Scientist: The target is a bacterial nuclear transport factor 2 family protein, with this sequence: MSTRCSELESIRQIIDLYIDGVRHGKVASLQQAFHPQASMFGWMGSNLFVTPIQGLYDYVASNPAPATSGEPTQFSITSIHVAGNSATVELAMDAYHAHDFYDCFQLLKIEDQWRIVSKLFHADPQTK

The starting design is a 64-residue minibinder: MSEREKLEKKKRNLEKAKREFVRESREYIRKNKPSKKKLRELRDGRQKLKNDIRFVEILIEYLD

Predicted complex (target, then binder):
């Protein structure tokens, strides 16, 4: 397996931690995926988020997880782009708290470990 | 076998696995009236296969 494939595999593992954390409401999994100084930016319907990543952890801790509520949340990896020690990932998350999200992640490799440093999103309310 | 050929084969195998998973899940649901939890597990399994296929596609794109 090439060195590039190894980096992509490592990035995939970080995205899987995000998915697991959101699906099951596991803040610890999210904390393994995100850098401690990461930030989150986006619109959830008409509500604006511009916060340190703690805002995501607070939201996840304060709301029912899809695994508990039964909401049919689905994740689709759209793209992964790697440039040296920087990467971007695009991920669709449908049916999360009655919204459809499109997430853009920025990642850095720091001390041989990939971490998400930014989540930029747009989420539309589901109409049906 | 080249790295591309190995990845293309892996993609075809995952596509086949996904088709079989969907067929078997549908039959299981029809026969067993599974719990809400089990239905979510089946949905999550299908979704993982979808993302595994997309990830292999990304790996193939990086060979160029």
């Amino acid at each position: 397996m090439s060195t590039r494939c190894s980096e992509l595999e490592s990035i995939r593992q970080i995205i899987d931690l995000y998915i697991d954390g959101v699906r099951h409401g596991k803040v610890a999994s999210l904390q393994q995926a995100f850098h401690p100084q990461a930030s989150m930016f986006g619109w959830m319907g008409s509500n604006l988020f511009v916060t340190p990543i703690q805002g995501l952890y607070d939201y996840v801790a304060s709301n029912p997880a899809p695994a508990t509520s039964g909401e049919p949340t689905q994740f689709s990896i759209t793209s992964i782009h790697v440039a040296g020690n920087s990467a971007t990932v695009e991920l669709a998350m449908d049916a999360y708290h009655a919204h459809d999200f499109y997430d853009c992640f920025q990642l850095l490799k720091i001390e041989d470990q990939w971490r998400i440093v930014s989540k930029l999103f747009h989420a539309d309310p589901q109409t049906k | 076998m080249s790295e591309r050929e190995k990845l293309e084969k892996k993609k075809r195998n995952l596509e086949k696995a996904k088709r079989e998973f969907v067929r078997e899940s549908r039959e299981y649901i029809r026969k067993n009236k599974p719990s809400k939890k089990k239905l979510r597990e089946l949905r999550d399994g299908r979704q993982k296969l979808k993302n595994d296929i997309r990830f292999v596609e990304i790996l193939i794109e990086y060979l160029d």

Where do they meet?

Colleague: The binder's second helix lies across the target's helical Cys5, Leu8, Glu9 and Arg12, along the strand from Gln74 to Ile80, and over to Arg23, Ala67 and the loop carrying Gly70 and Pro72. Every structure and binding effect here is computed, and none is measured. Each candidate is compared with the parent, the best design up to that point.

Scientist: In the model, does R40L/Y62A tighten or loosen the complex?

Colleague: It tightens the modelled complex and becomes the parent. At the loop end, the binder's Leu40 gives up arginine's backbone hydrogen bond to target Ala67 and rests on Gly70 and Pro72, a plausible home for a nonpolar side chain. At the other end, Ala62 still touches target Arg4 but loses tyrosine's contact with Leu8 and its backbone bonds to Ile80 and Val82. Those losses leave the gain hard to explain.

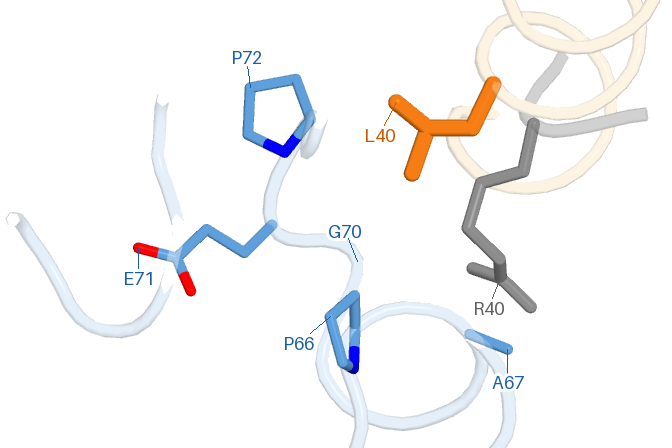
R40L near target Ala67, Gly70 and Pro72, with the old side chain gray, the new one orange and target residues blue. Each close-up shows one of several predicted models, with close polar atoms joined by dashes; the text goes by what most predictions agree on, which may be fewer bonds.

Scientist: Judge D44E/N51S: does predicted binding drop?

Colleague: Yes, steeply. The binder's Glu44 keeps the salt bridge to target Arg23, so suspicion falls on position 51. Asparagine there hydrogen-bonds to the backbone of target Phe75 and Ile77, while the shorter serine bonds to Arg12 instead. The binder's Lys50 also loses Ser76, Arg54 stops packing on Ile77, and Lys48 comes near the like-charged Arg12.

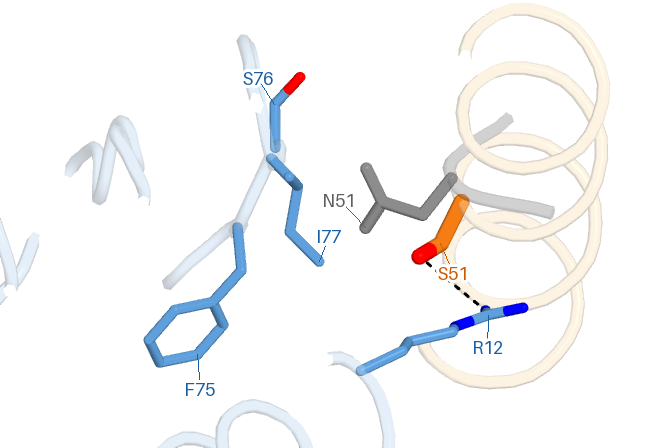
N51S with target Arg12, Phe75, Ser76 and Ile77.

Scientist: Does E3R/L63I bring stronger predicted binding than the parent's?

Colleague: No, the two come out about level, and the parent stays. In the binder's first helix, Arg3 loses glutamate's contacts with target Met1 and Ser2. Near the binder's tail, Ile63 loses leucine's faint touch on Ser2 and Cys5. These peripheral contacts appear to contribute little.

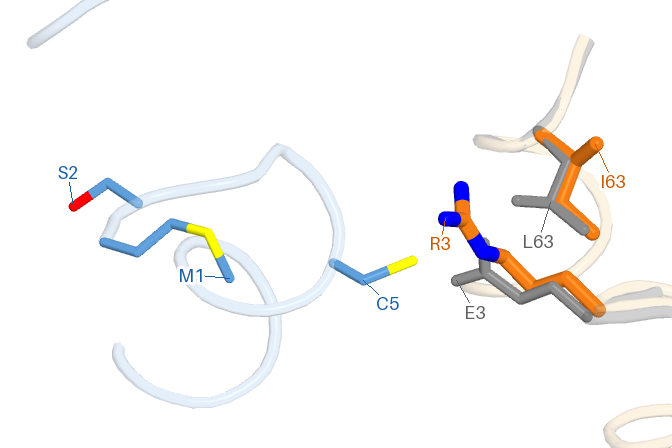
E3R and L63I near target Met1, Ser2 and Cys5.

Scientist: Is the modelled complex tighter or looser with L40I/L59W?

Colleague: Looser. The binder's Ile40 shifts from target Pro72 toward Ala67. Trp59 keeps leucine's contacts with target Cys5 and Leu8, and adds Glu9 and a backbone bond to Cys5. New bonds also form to the target's loop, but the binder's Ile58 loses Leu8 and Ala62 loses Arg4. The large ring may gain its contacts at its neighbours' expense.

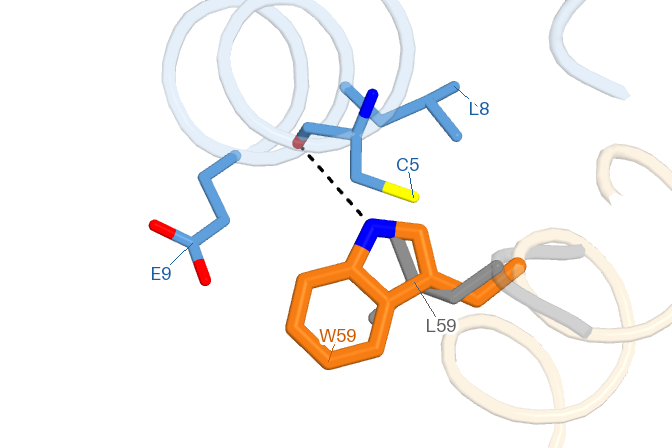
L59W against target Cys5, Leu8 and Glu9.

Scientist: Take L59F/L63W. Does computed binding fall?

Colleague: Yes, sharply, and the model cannot place the binder reliably. In the parent, Leu59 sits against target Cys5 and Leu8, and Leu63 just brushes Ser2 and Cys5. Two aromatic rings one helical turn apart might crowd that end, but there are no dependable new contacts to confirm it.

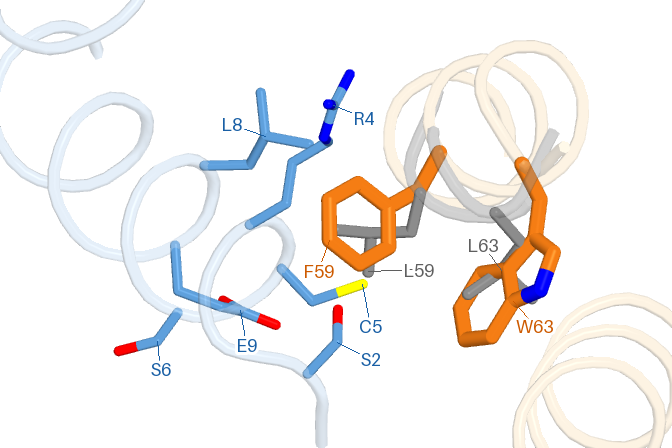
L59F and L63W laid onto the parent's pose, near target Ser2, Cys5, Leu8 and Glu9.

Scientist: Is L40M/R54L expected to bind more strongly than the parent?

Colleague: No, far more weakly, with no trustworthy docking. Methionine keeps the binder's position 40 nonpolar beside target Gly70 and Pro72. The change at 54 is more drastic: arginine lies on target Ile77 and hydrogen-bonds to the Thr78 backbone, which a leucine side chain cannot do. This pair alone cannot settle the blame.

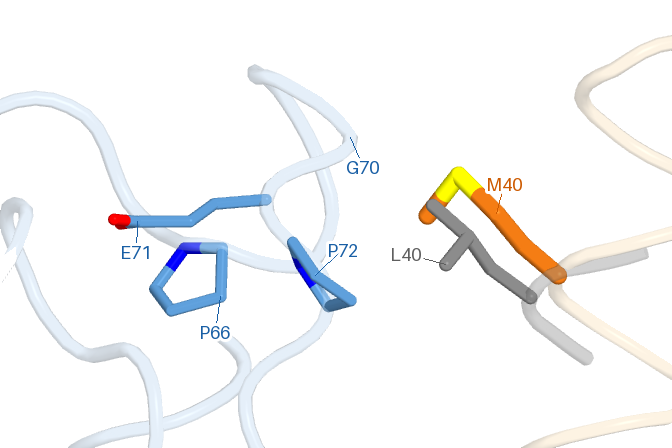
L40M near target Pro66, Gly70, Glu71 and Pro72.

Scientist: Does E3K/L59Y tighten or loosen the predicted complex?

Colleague: It loosens it greatly. The binder's Lys3 leaves target Met1 and Ser2 and only grazes Cys5, though losing those contacts seemed harmless with arginine. Tyr59 is the likelier cause: it touches target Cys5 and Glu9 but lets go of Leu8, leucine's hydrophobic partner.

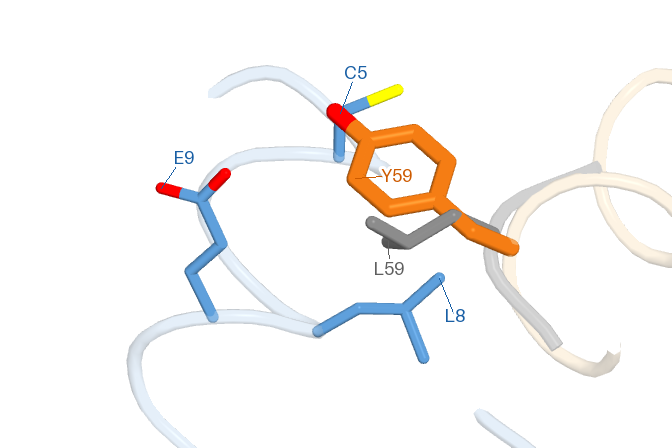
L59Y with target Cys5, Leu8 and Glu9.

Scientist: Consider D52S/F55M. Does binding drop in the model?

Colleague: Yes, heavily, and the binder's position becomes uncertain. Its Asp52 forms a salt bridge with target Arg12, and its Phe55 nestles among Leu8, Glu9, Arg12 and Ile80. Serine lacks the charge and methionine the broad, flat ring, so both contacts with Arg12 are probably compromised.

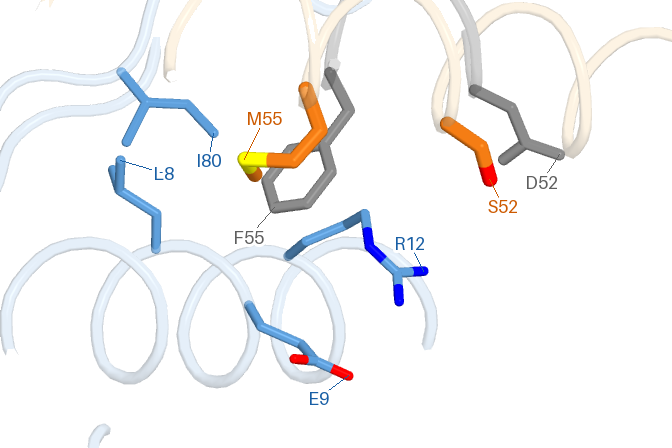
F55M and D52S with target Leu8, Glu9, Arg12 and Ile80.

Scientist: Does L40M/D44N give stronger computed binding than the parent?

Colleague: Yes, stronger binding is predicted, and this is the new parent. The binder's Met40 lies on target Ala67 and Gly70. Asn44 stays against target Arg23 without aspartate's salt bridge, and the binder's Gln47 loses a hydrogen bond to that arginine. The contacts do not explain the gain, but the salt bridge looks dispensable. Since methionine is tolerated here, R54L probably caused the earlier setback.

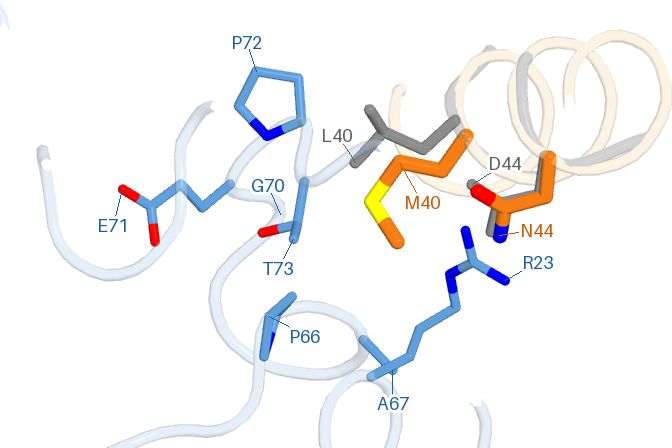
L40M and D44N near target Arg23, Ala67, Gly70 and Pro72.

Scientist: Which way does F55W/L59Y move the modelled complex, tighter or looser?

Colleague: Much looser. The binder's Trp55 keeps target Arg12 and Ile80 and reaches Ile77, but abandons Leu8 and Glu9. Tyr59 touches those two and hydrogen-bonds to Glu9, while losing Cys5. Farther along, the binder loses contacts with Arg23, Phe75 and Ser76, as though the bulkier pair displaces its helix.

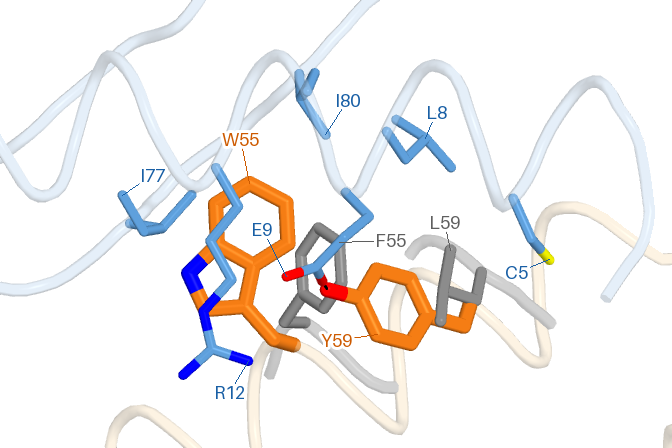
F55W and L59Y with target Cys5, Leu8, Glu9, Arg12, Ile77 and Ile80.

Scientist: Judge K36S/N51S: does expected binding decline?

Colleague: Yes, by a wide margin. The binder's position 36 has no lasting contact with either side chain. Ser51 again trades the backbone of target Phe75 and Ile77 for Arg12, and contacts with Arg23, Phe75 and Ser76 fall away nearby. Seeing this with different partner edits suggests that Asn51 anchors the helix to the strand.

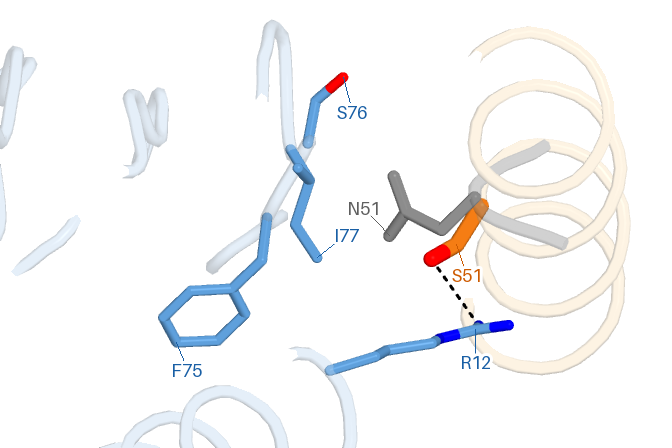
N51S beside target Arg12, Phe75, Ser76 and Ile77.

Scientist: Does N51W/F55N bring about stronger binding in the prediction?

Colleague: No, predicted binding weakens severely, and no reliable arrangement emerges. In the binder, tryptophan cannot reproduce the paired bonds from Asn51's amide to the target strand. A small polar residue at 55 is also unlikely to cover target Leu8 and Ile80 as phenylalanine does. Either could be enough.

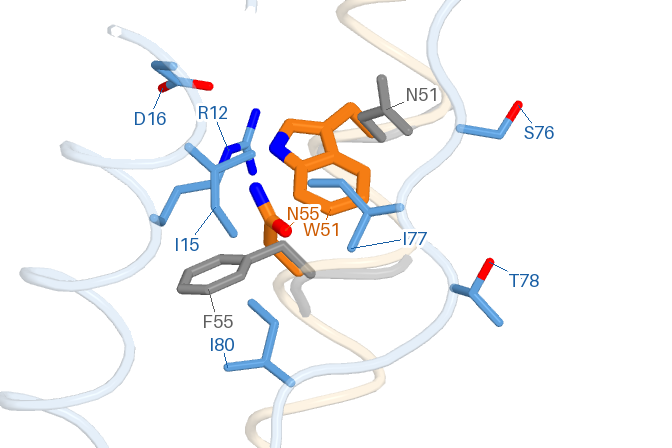
N51W and F55N laid onto the parent's pose, near target Arg12, Ser76, Ile77 and Ile80.

Scientist: Does the model tighten or loosen the complex for K36R/R54N?

Colleague: It loosens it considerably. The binder's Arg36 merely brushes target Gly70. Asn54 bonds to the backbone of target Ile77, but loses arginine's packing on that residue and its reach to Thr78. The binder's Gln47, Lys50 and Asn51 each lose a strand contact too. Together with the leucine result, this suggests position 54 needs both length and a hydrogen-bonding tip.

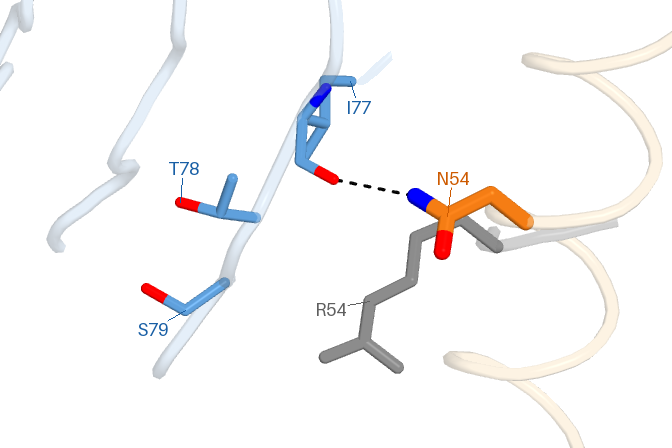
R54N along target Ile77, Thr78 and Ser79.

Scientist: Take Q47N/L59M. Does predicted binding drop?

Colleague: No, it climbs, and this candidate becomes the parent. The binder's Asn47 keeps glutamine's hold on target Phe75, and adds packing on Gln74 and a hydrogen bond to Arg23. Its neighbour Lys50 gains a backbone bond to Phe75 and packing on Ser76. Met59 retains target Cys5 and Leu8 while reaching Glu9, perhaps because a flexible chain fits where rings do not. The two edits' shares cannot be separated.

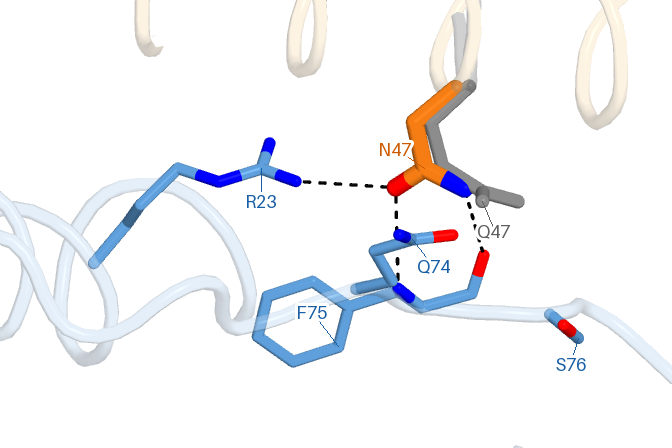
Q47N with target Arg23, Gln74, Phe75 and Ser76.

Scientist: Is stronger binding than the parent's predicted for N51D/I58K?

Colleague: No, much weaker, and the model finds no convincing placement. Aspartate has the shape of the binder's Asn51 but cannot donate a hydrogen bond to the target's backbone. Lysine at 58 brings a charge where isoleucine fits against target Leu8, Ser79 and Ile80. Both are plausible causes.

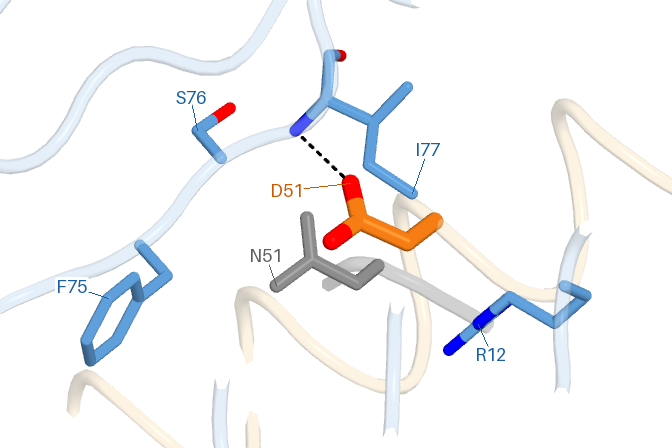
N51D near target Arg12, Phe75, Ser76 and Ile77.

Scientist: In the model, does L7F/D52Y tighten or loosen the complex?

Colleague: It loosens it markedly. The binder's position 7 only skims target Cys5, before and after. Tyr52 replaces the salt bridge to target Arg12 with a glancing touch. Elsewhere, the binder's Met40 gains Gly70 and Glu3 loses packing on Ser2. The missing charge pair is the likeliest cause, which also fits the serine result.

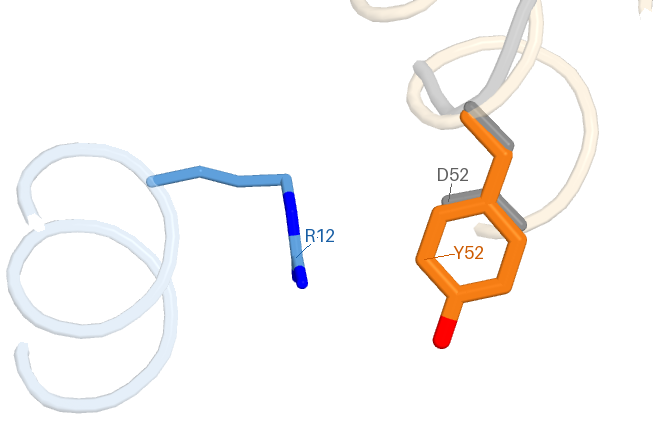
D52Y beside target Arg12.

Scientist: Which design comes out best overall?

Colleague: The one carrying R40M/D44N/Q47N/L59M/Y62A, with a confidently modelled interface and far better predicted binding than the start: MSEREKLEKKKRNLEKAKREFVRESREYIRKNKPSKKKLMELRNGRNKLKNDIRFVEIMIEALD

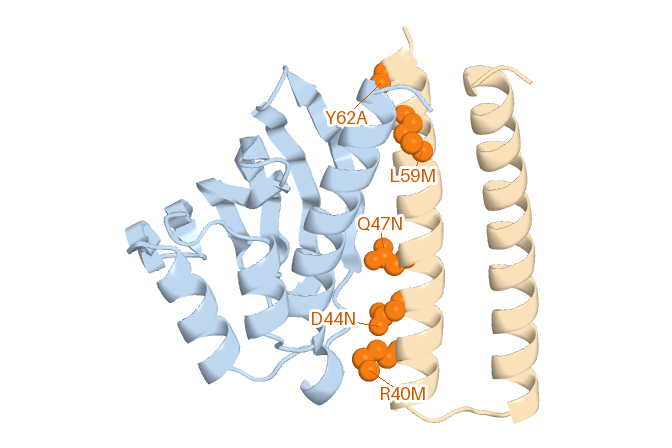
The final complex, with the target pale blue, the binder pale orange and side chains that differ from the start as orange spheres.

Scientist: So what does this target want from a binder?

Colleague: The edits all come in pairs, so single-position preferences are inferences. Along the target strand from Gln74 to Thr78, the predictions favor binder side chains that hydrogen-bond to the backbone: asparagine at 51 and a long arginine at 54, supported by Asn47 and Lys50. Against target Leu8 and Ile80 they favor Phe55 and Ile58, with methionine or leucine at 59 and Asp52 paired with target Arg12.

The edges allow more freedom. The predictions favor methionine at binder position 40 beside the target's loop, and accept a neutral Asn44 by Arg23 and a small Ala62. They argue against aromatic rings at 59, replacing Asn51 or Phe55, shortening Arg54, and removing the charge at 52.